The target was the lysozyme inhibitor LprI-like N-terminal domain-containing protein from Hoeflea.

Target sequence: MFRTYFLSLSIAGLLWGSPALADELPDCIDPQFQVEMTYCAGVDYEKADNELNALWPEVAAAAKERDEYVAEQAKSMGVPTTYEALLTAQRAWLKFRDAECEYQSYSFFGGTGQSMAGSLCLAQITRERIYQLRQAIDER

Starting minibinder sequence: MRRGKASEEERAELMRLFFKFYKEMQEILEEFEAENPGNYSAIERLFRLLNSIIRRLLKIIMSL

Predicted starting complex, target first:
Amino acid sequence: MFRTYFLSLSIAGLLWGSPALADELPDCIDPQFQVEMTYCAGVDYEKADNELNALWPEVAAAAKERDEYVAEQAKSMGVPTTYEALLTAQRAWLKFRDAECEYQSYSFFGGTGQSMAGSLCLAQITRERIYQLRQAIDER
Amino acid sequence: MRRGKASEEERAELMRLFFKFYKEMQEILEEFEAENPGNYSAIERLFRLLNSIIRRLLKIIMSL
Repeated sequence: MFRTYFLSLSIAGLLWGSPALADELPDCIDPQFQVEMTYCAGVDYEKADNELNALWPEVAAAAKERDEYVAEQAKSMGVPTTYEALLTAQRAWLKFRDAECEYQSYSFFGGTGQSMAGSLCLAQITRERIYQLRQAIDER
Repeated sequence: MRRGKASEEERAELMRLFFKFYKEMQEILEEFEAENPGNYSAIERLFRLLNSIIRRLLKIIMSL
């Protein structure tokens, strides 16, 4: 979960030369400059990632509940339980998210928009996953 | 990129409009979800479509 922050924080390191600049970014309501937009894109990704982490206990609980019916047979067949399959899927998705957004940021490689594009991608893909997981829970 | 100072100012204004659109779109979709619980499949497809458009818009703006 923490590897993704390096894309945002690496660029933000150039912004830490002044406490006054940090004071000018906290609300992200109407950023006027690209450096502020880059910071706010990172904040947006953090919001989406926090929402995913907050959702996860409910997603995990639903899988474990299904395993009250599935786990004995799955174990006898030598295949994963529902929760094990979910965890494998989520780990693969995390690797995909980080790799895909790094790849997409290369459309702006070396430019002022590269970090912002990466952060927007991370936020967008994370929200898509949140809705996929919510749909899976709801269809139970 | 081939234009002078006025083009730079136009790009900055377009970037501000782009970022405002992105934020407002996210807020509208969150409100839509709250008003339509259980429609996550439709919301996910709409997010996917809008994300594709947003990526193209950003590329266009950054190439001006």

All structures and outcomes described here were computed, and none was measured.

The first step, Y40H/N51Y, altered the binder's second helix, where Y40 lay against target Y131, R134, Q135 and D138, and N51 touched target Q124 and hydrogen-bonded to E128. The pair was annotated as affinity-neutral in the prediction, so the starting design remained the reference, the best design so far. H40 exchanged the Y131 contact for a hydrogen bond to D138, while Y51 kept only Q124. Gains and losses may have cancelled.

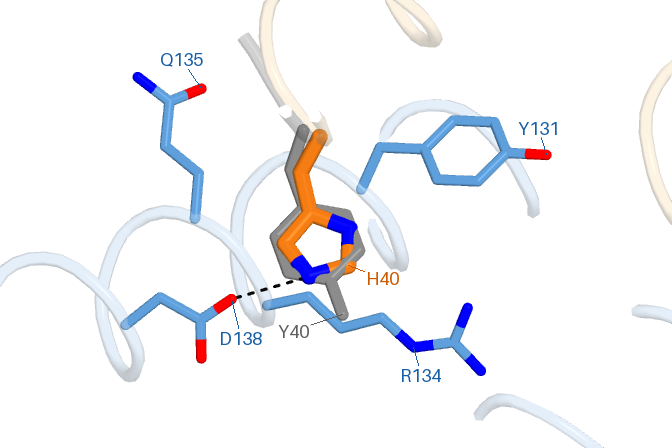
Y40H beside target Y131, R134, Q135 and D138, with the old side chain gray, the new one orange and target residues blue. Dashes in these pictures mark polar contacts in a single prediction; the text counts only contacts that most of the models share.

R16N/F19Y changed the first helix, where R16 touched target Q32 and M37, and F19 sat among P31, M37, C40, A41 and M116. The edits seemed to diminish predicted affinity. No reliable binding geometry emerged, so contacts could not explain the decline.

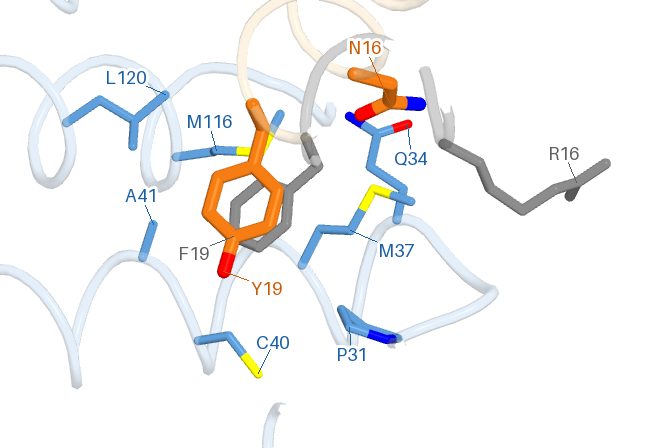
R16N/F19Y near target P31, M37, C40, A41 and M116.

F47S removed a second-helix ring that rested on target R127 and Y131. By prediction, it likely made a tighter binder, and it became the reference. Serine still touched Y131, although binder E33 lost its hydrogen bond to that residue. A small polar group may have suited this partly charged surface better than a bulky hydrophobic one.

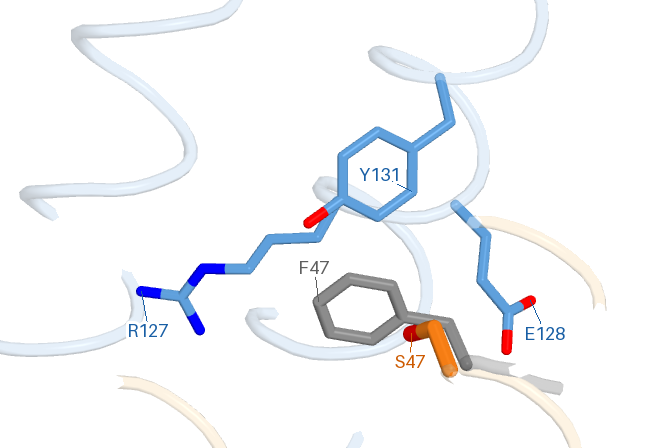
F47S with target R127, E128 and Y131.

F19W/N51Y edited both helices. F19 had contacted target P31, M37, C40 and M116, and N51 had hydrogen-bonded to Q124 and E128. The model suggested that the pair enhanced recognition of the target, and both edits were carried forward. W19 touched P31, M37, C40 and A41, while Y51 lay against Q124 and hydrogen-bonded to R127. The larger indole plausibly filled the nonpolar patch better, but neither edit was tested alone.

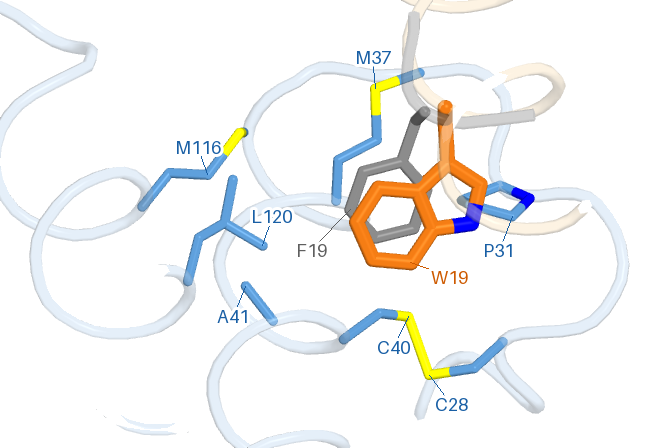
F19W among target P31, M37, C40, A41 and M116.

The next step combined Q26L/I43T/L58F. On the first helix, Q26 had hydrogen-bonded to target D44; on the second, I43 had touched target Y131, and L58 had met F108, M116 and A117. In short, better binding was predicted, and all three entered the reference. L26 only grazed D44 and R127, T43 retained Y131, and F58 added G113 to the leucine's contacts. Binder F18 and W19 also reached target M116. Fuller nonpolar packing may have contributed, although the credit could not be divided.

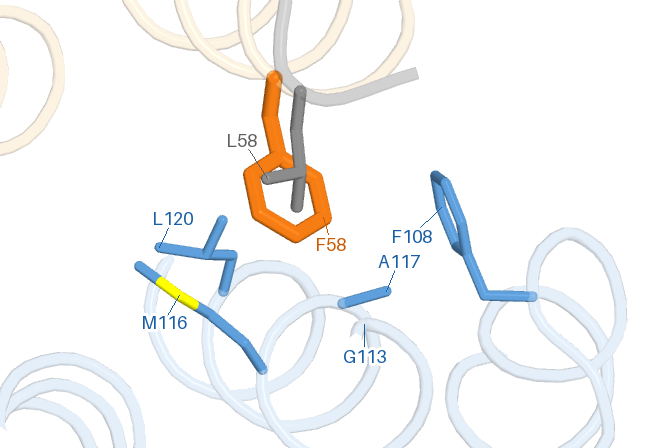
L58F with target F108, G113, M116, A117 and L120.

E44A shortened a second-helix glutamate that touched target E128, Y131 and Q132, hydrogen-bonding to Q132 while lying near the like charge of E128. Against the reference, the computed binding outcome was a loss. Alanine reached only Y131, suggesting that the lost bond and packing outweighed any relief of repulsion.

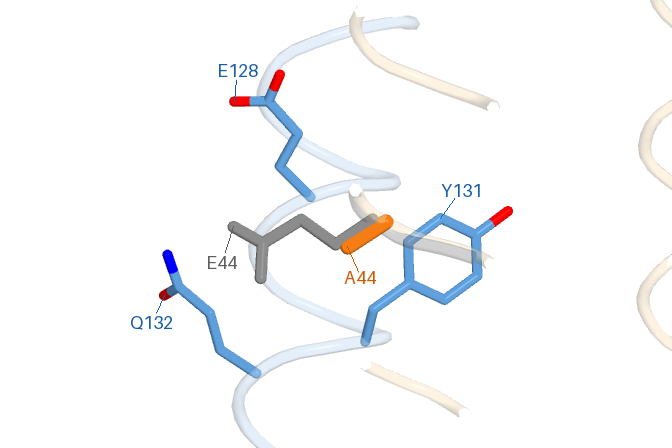
E44A beside target E128, Y131 and Q132.

L26K/F58V replaced the leucine at the margin of target D44 and R127 and the ring lying on F108, G113, M116 and A117. The prediction marked the pair as strongly affinity-reducing. K26 formed a salt bridge with D44, but V58 kept only F108 and M116, and binder E30 lost its bridge to target K47. Valine was perhaps too short for this patch, though the lysine may have shared the blame.

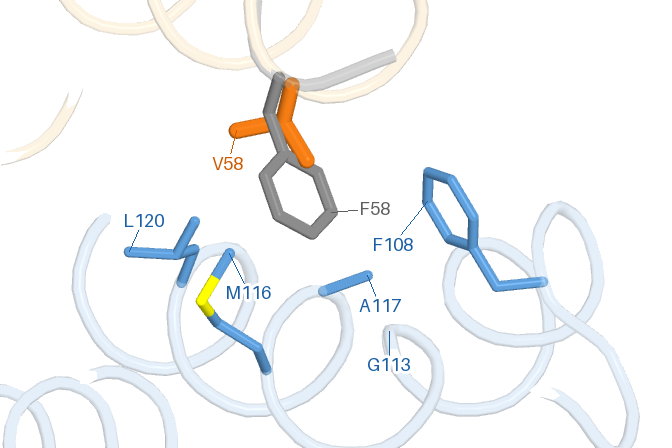
F58V with target F108, G113, M116 and A117.

T43I restored the original isoleucine where threonine touched target Y131. It seemed to leave predicted affinity intact, and T43 stayed. Isoleucine made the same contact, which implied that the earlier gain from Q26L/I43T/L58F owed more to position 26 or 58.

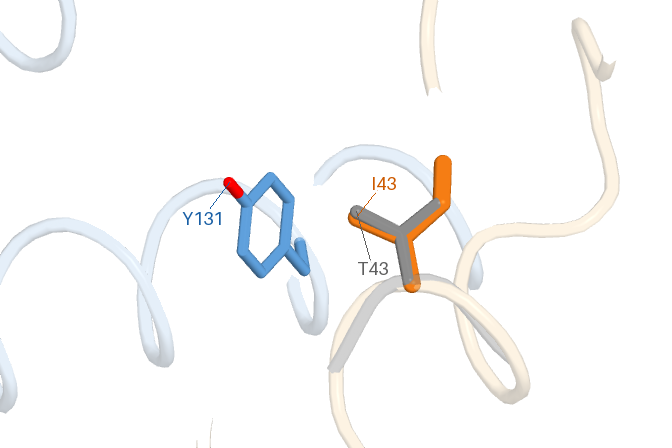
T43I beside target Y131.

L26M/F58L again replaced the leucine skirting target D44 and R127 and the phenylalanine on the F108 patch. The modelled binder was likely neither tighter nor looser than the reference, which was retained. M26 brushed R127, and L58 held F108, M116 and A117 without reaching G113. Leucine thus appeared adequate at position 58 in this pairing, although a new salt bridge from binder K23 to target D44 may have compensated.

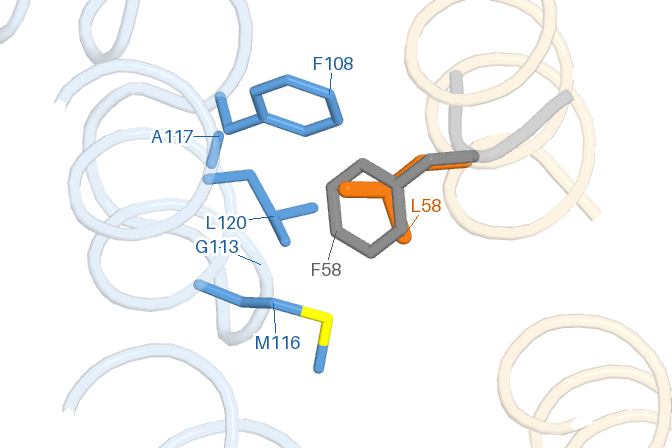
F58L with target F108, G113, M116 and A117.

E33K/R48H/Y51L altered residues facing a polar stretch of the target. Binder E33 had formed a salt bridge with R134, R48 had rested on E128, and Y51 had touched Q124 and hydrogen-bonded to R127. The model suggested that these edits severely hindered recognition. K33 paired instead with target E51 and touched Y131, H48 hydrogen-bonded to E128, and L51 kept only Q124. The new polar contacts apparently failed to replace the links to the target's arginines, but no single edit was isolated.

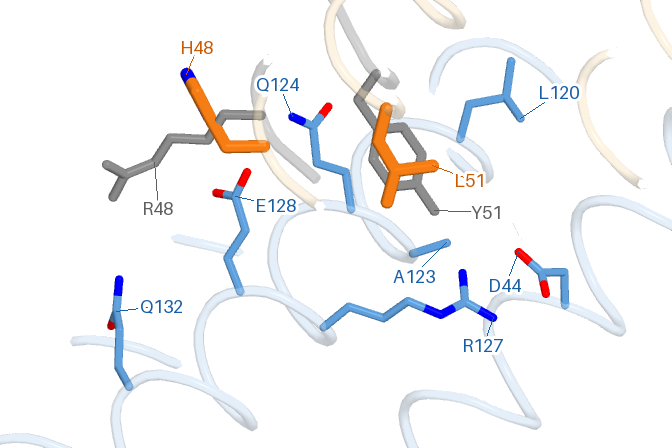
R48H/Y51L near target L120, Q124, R127 and E128.

W19F/L26Q/F58L reverted three residues: W19 on the patch around target M37, L26 near D44, and F58 against F108 and its neighbours. Briefly put, worse binding was expected. Q26 regained its hydrogen bond to D44, but F19 lacked the A41 and M116 contacts, and L58 lacked G113. Since L58 had been tolerated alongside M26, the smaller ring at 19 or the polar residue at 26 was the likelier cause.

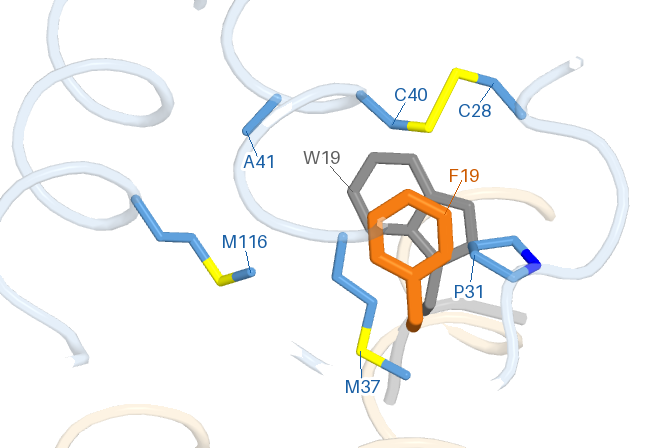
W19F among target P31, M37, C40, A41 and M116.

W19L/Y51V put aliphatic side chains in place of the tryptophan spanning target P31, M37, C40, A41 and M116 and the tyrosine engaging Q124 and R127. Compared with the reference, the predicted outcome was a large loss in binding. The binder could not be placed with confidence, so the importance of the lost aromatic surface remained an inference.

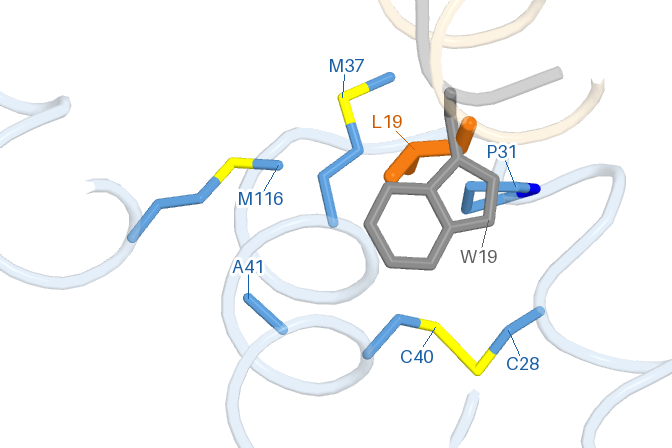
W19L among target P31, M37, C40, A41 and M116.

F58N changed only the ring contacting target F108, G113, M116 and A117. Its computed annotation was strongly affinity-reducing. Asparagine left all of these and touched L120, while binder M15 and R16 lost contacts with target M116 and M37, respectively. A small amide was presumably a poor match for this hydrophobic surface.

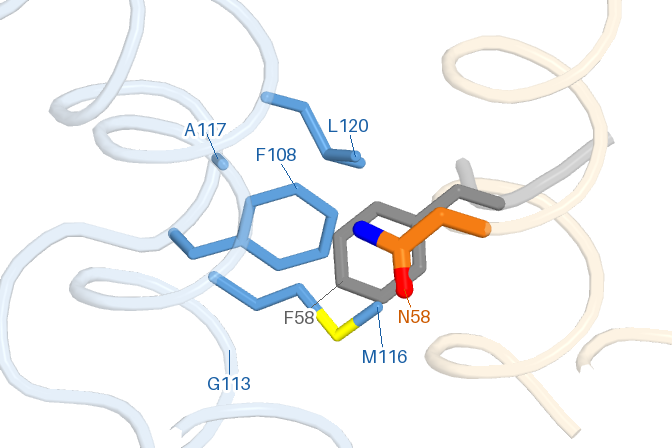
F58N with target F108, G113, M116, A117 and L120.

F58E substituted glutamate for the same ring on the target's F108 patch. It seemed to diminish predicted affinity greatly. E58 still touched F108, M116 and A117, as leucine had, so contact alone was evidently insufficient. The probable cost was stripping water from a carboxylate without supplying a polar partner.

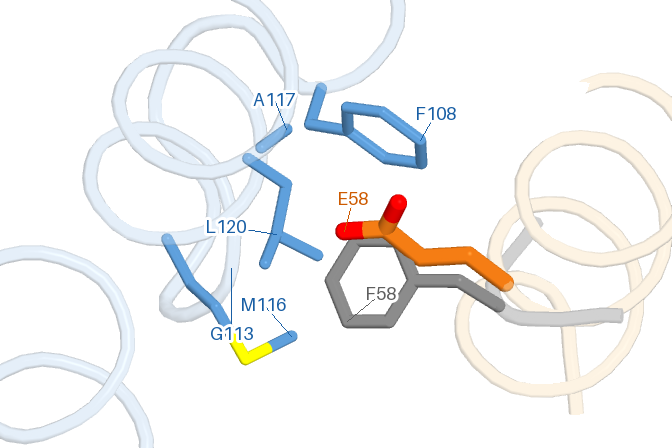
F58E with target F108, G113, M116 and A117.

R11M/L29V edited first-helix residues that made only glancing contact, R11 with target Q34 and L29 with Y131. According to the prediction, the pair likely made the binder tighter, and it was adopted into the reference. M11 had no persistent contact, and V29 remained at the fringe of Y131. Elsewhere, binder F18 gained target L120 and S41 gained Q135, while other contacts lapsed. These shifts did not clearly explain the improvement.

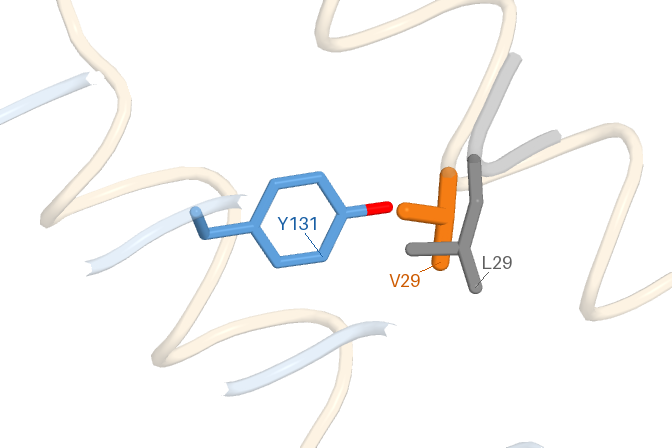
L29V beside target Y131.

K59F replaced a lysine near the end of the second helix that leaned on target F108. The model suggested no effect on recognition, and K59 was kept. Phenylalanine touched the same residue, apparently offering little beyond the lysine's aliphatic stem.

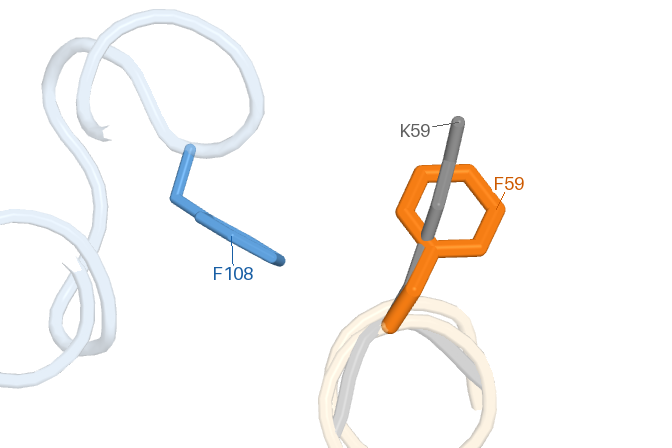
K59F beside target F108.

M15F/G38K/Y40Q spanned both helices and their connecting loop. M15 had touched target Q34, M37 and M116, G38 had skimmed Q135 and D138, and Y40 had covered Y131, R134, Q135 and D138. In brief, no change in binding was predicted, and the reference stood. F15 lost M116, K38 stayed peripheral, and Q40 lost D138 but kept a backbone hydrogen bond with Q135. Together with the earlier histidine variant, this suggested that position 40 did not strictly require tyrosine.

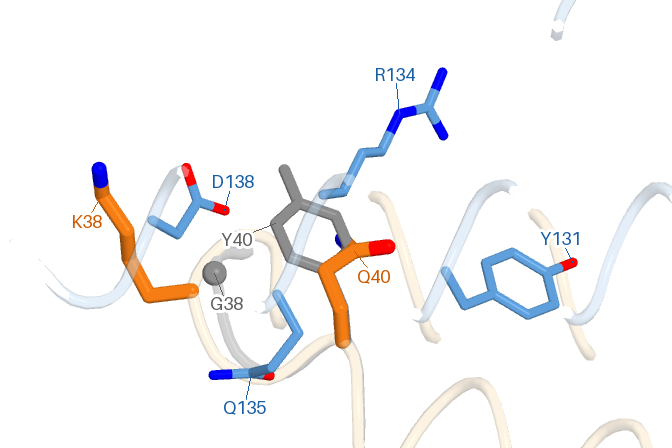
G38K/Y40Q near target Y131, R134, Q135 and D138.

Y22Q/Y40F/M62F followed. On the first helix, Y22 had hydrogen-bonded to target D44 and R127 and lain against D44 and L120, while Y40 had covered the surface around Q135 and M62 had touched F108. The modelled binding outcome, relative to the reference, was a heavy loss. No dependable arrangement of the complex was obtained. Removal of Y22's combined ring and hydroxyl was a plausible cause, given the tolerance seen at position 40, but neither of the other edits could be excluded.

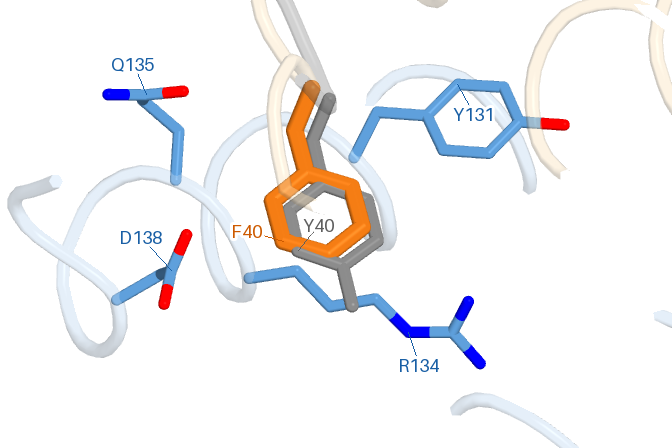
Y40F beside target Y131, R134, Q135 and D138.

E33A/S41A replaced E33, by then only loosely associated with target Y131 and R134, and S41, which touched Q135 and shared a backbone hydrogen bond with it. The pair was annotated as affinity-reducing in the prediction. Binder A33 made no lasting contact and A41 kept only the backbone bond, while F18 and W19 both lost target M116. These polar residues may have helped to seat the helices, although their separate roles were unresolved.

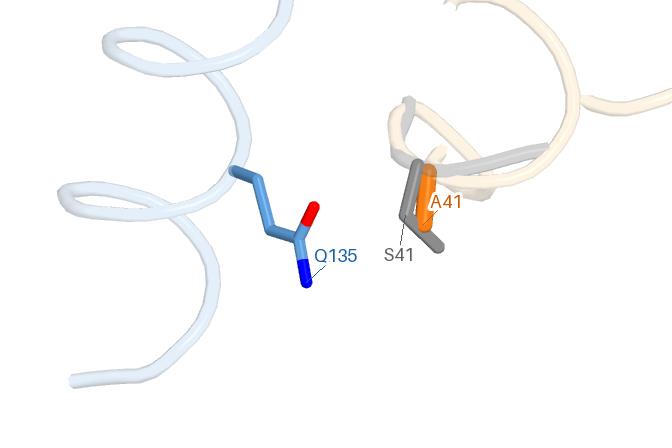
S41A beside target Q135.

The best design overall was the reference established by R11M/L29V. It carried R11M/F19W/Q26L/L29V/I43T/F47S/N51Y/L58F and was predicted to bind far better than the starting design, with a confidently modelled interface.

Final sequence: MRRGKASEEEMAELMRLFWKFYKEMLEIVEEFEAENPGNYSATERLSRLLYSIIRRLFKIIMSL

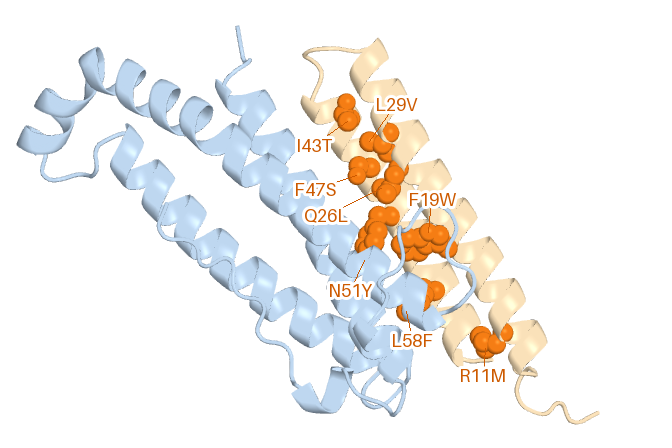
The final complex, with the target pale blue, the binder pale orange and side chains that differ from the start shown as orange spheres.

The predictions favored a binder that covered the target's hydrophobic surface with large nonpolar side chains. W19 occupied the patch formed by target P31, M37, C40, A41 and M116, flanked by binder M15, R16 and F18. F58 covered target F108, G113, M116 and A117, with binder K59 and M62 also meeting F108. Position 58 gave the clearest evidence: phenylalanine served, leucine was tolerated alongside M26, and asparagine or glutamate alone was very costly. Toward the polar part of the site, the favored designs had tyrosines able both to pack and to hydrogen-bond, although these were only ever changed in combination. In the final model, Y22 bonded to target D44 and R127, and Y51 lay on L120 and Q124 while bonding to the backbone of C121.

Along the target's surface from E128 to D138, the predictions favored serine over phenylalanine at binder position 47, glutamate over alanine at 44, and retention of E33, S41 and R48, while positions 40 and 43 accepted alternatives. A nonpolar residue at 26 accompanied the better designs, even though polar ones could bond to target D44. The changes to avoid were polar or charged residues at 58 and, on the evidence of combined edits, smaller replacements for the aromatic residues at 19, 22 and 51. New hydrogen bonds or salt bridges did not reliably make up for such losses in predicted binding.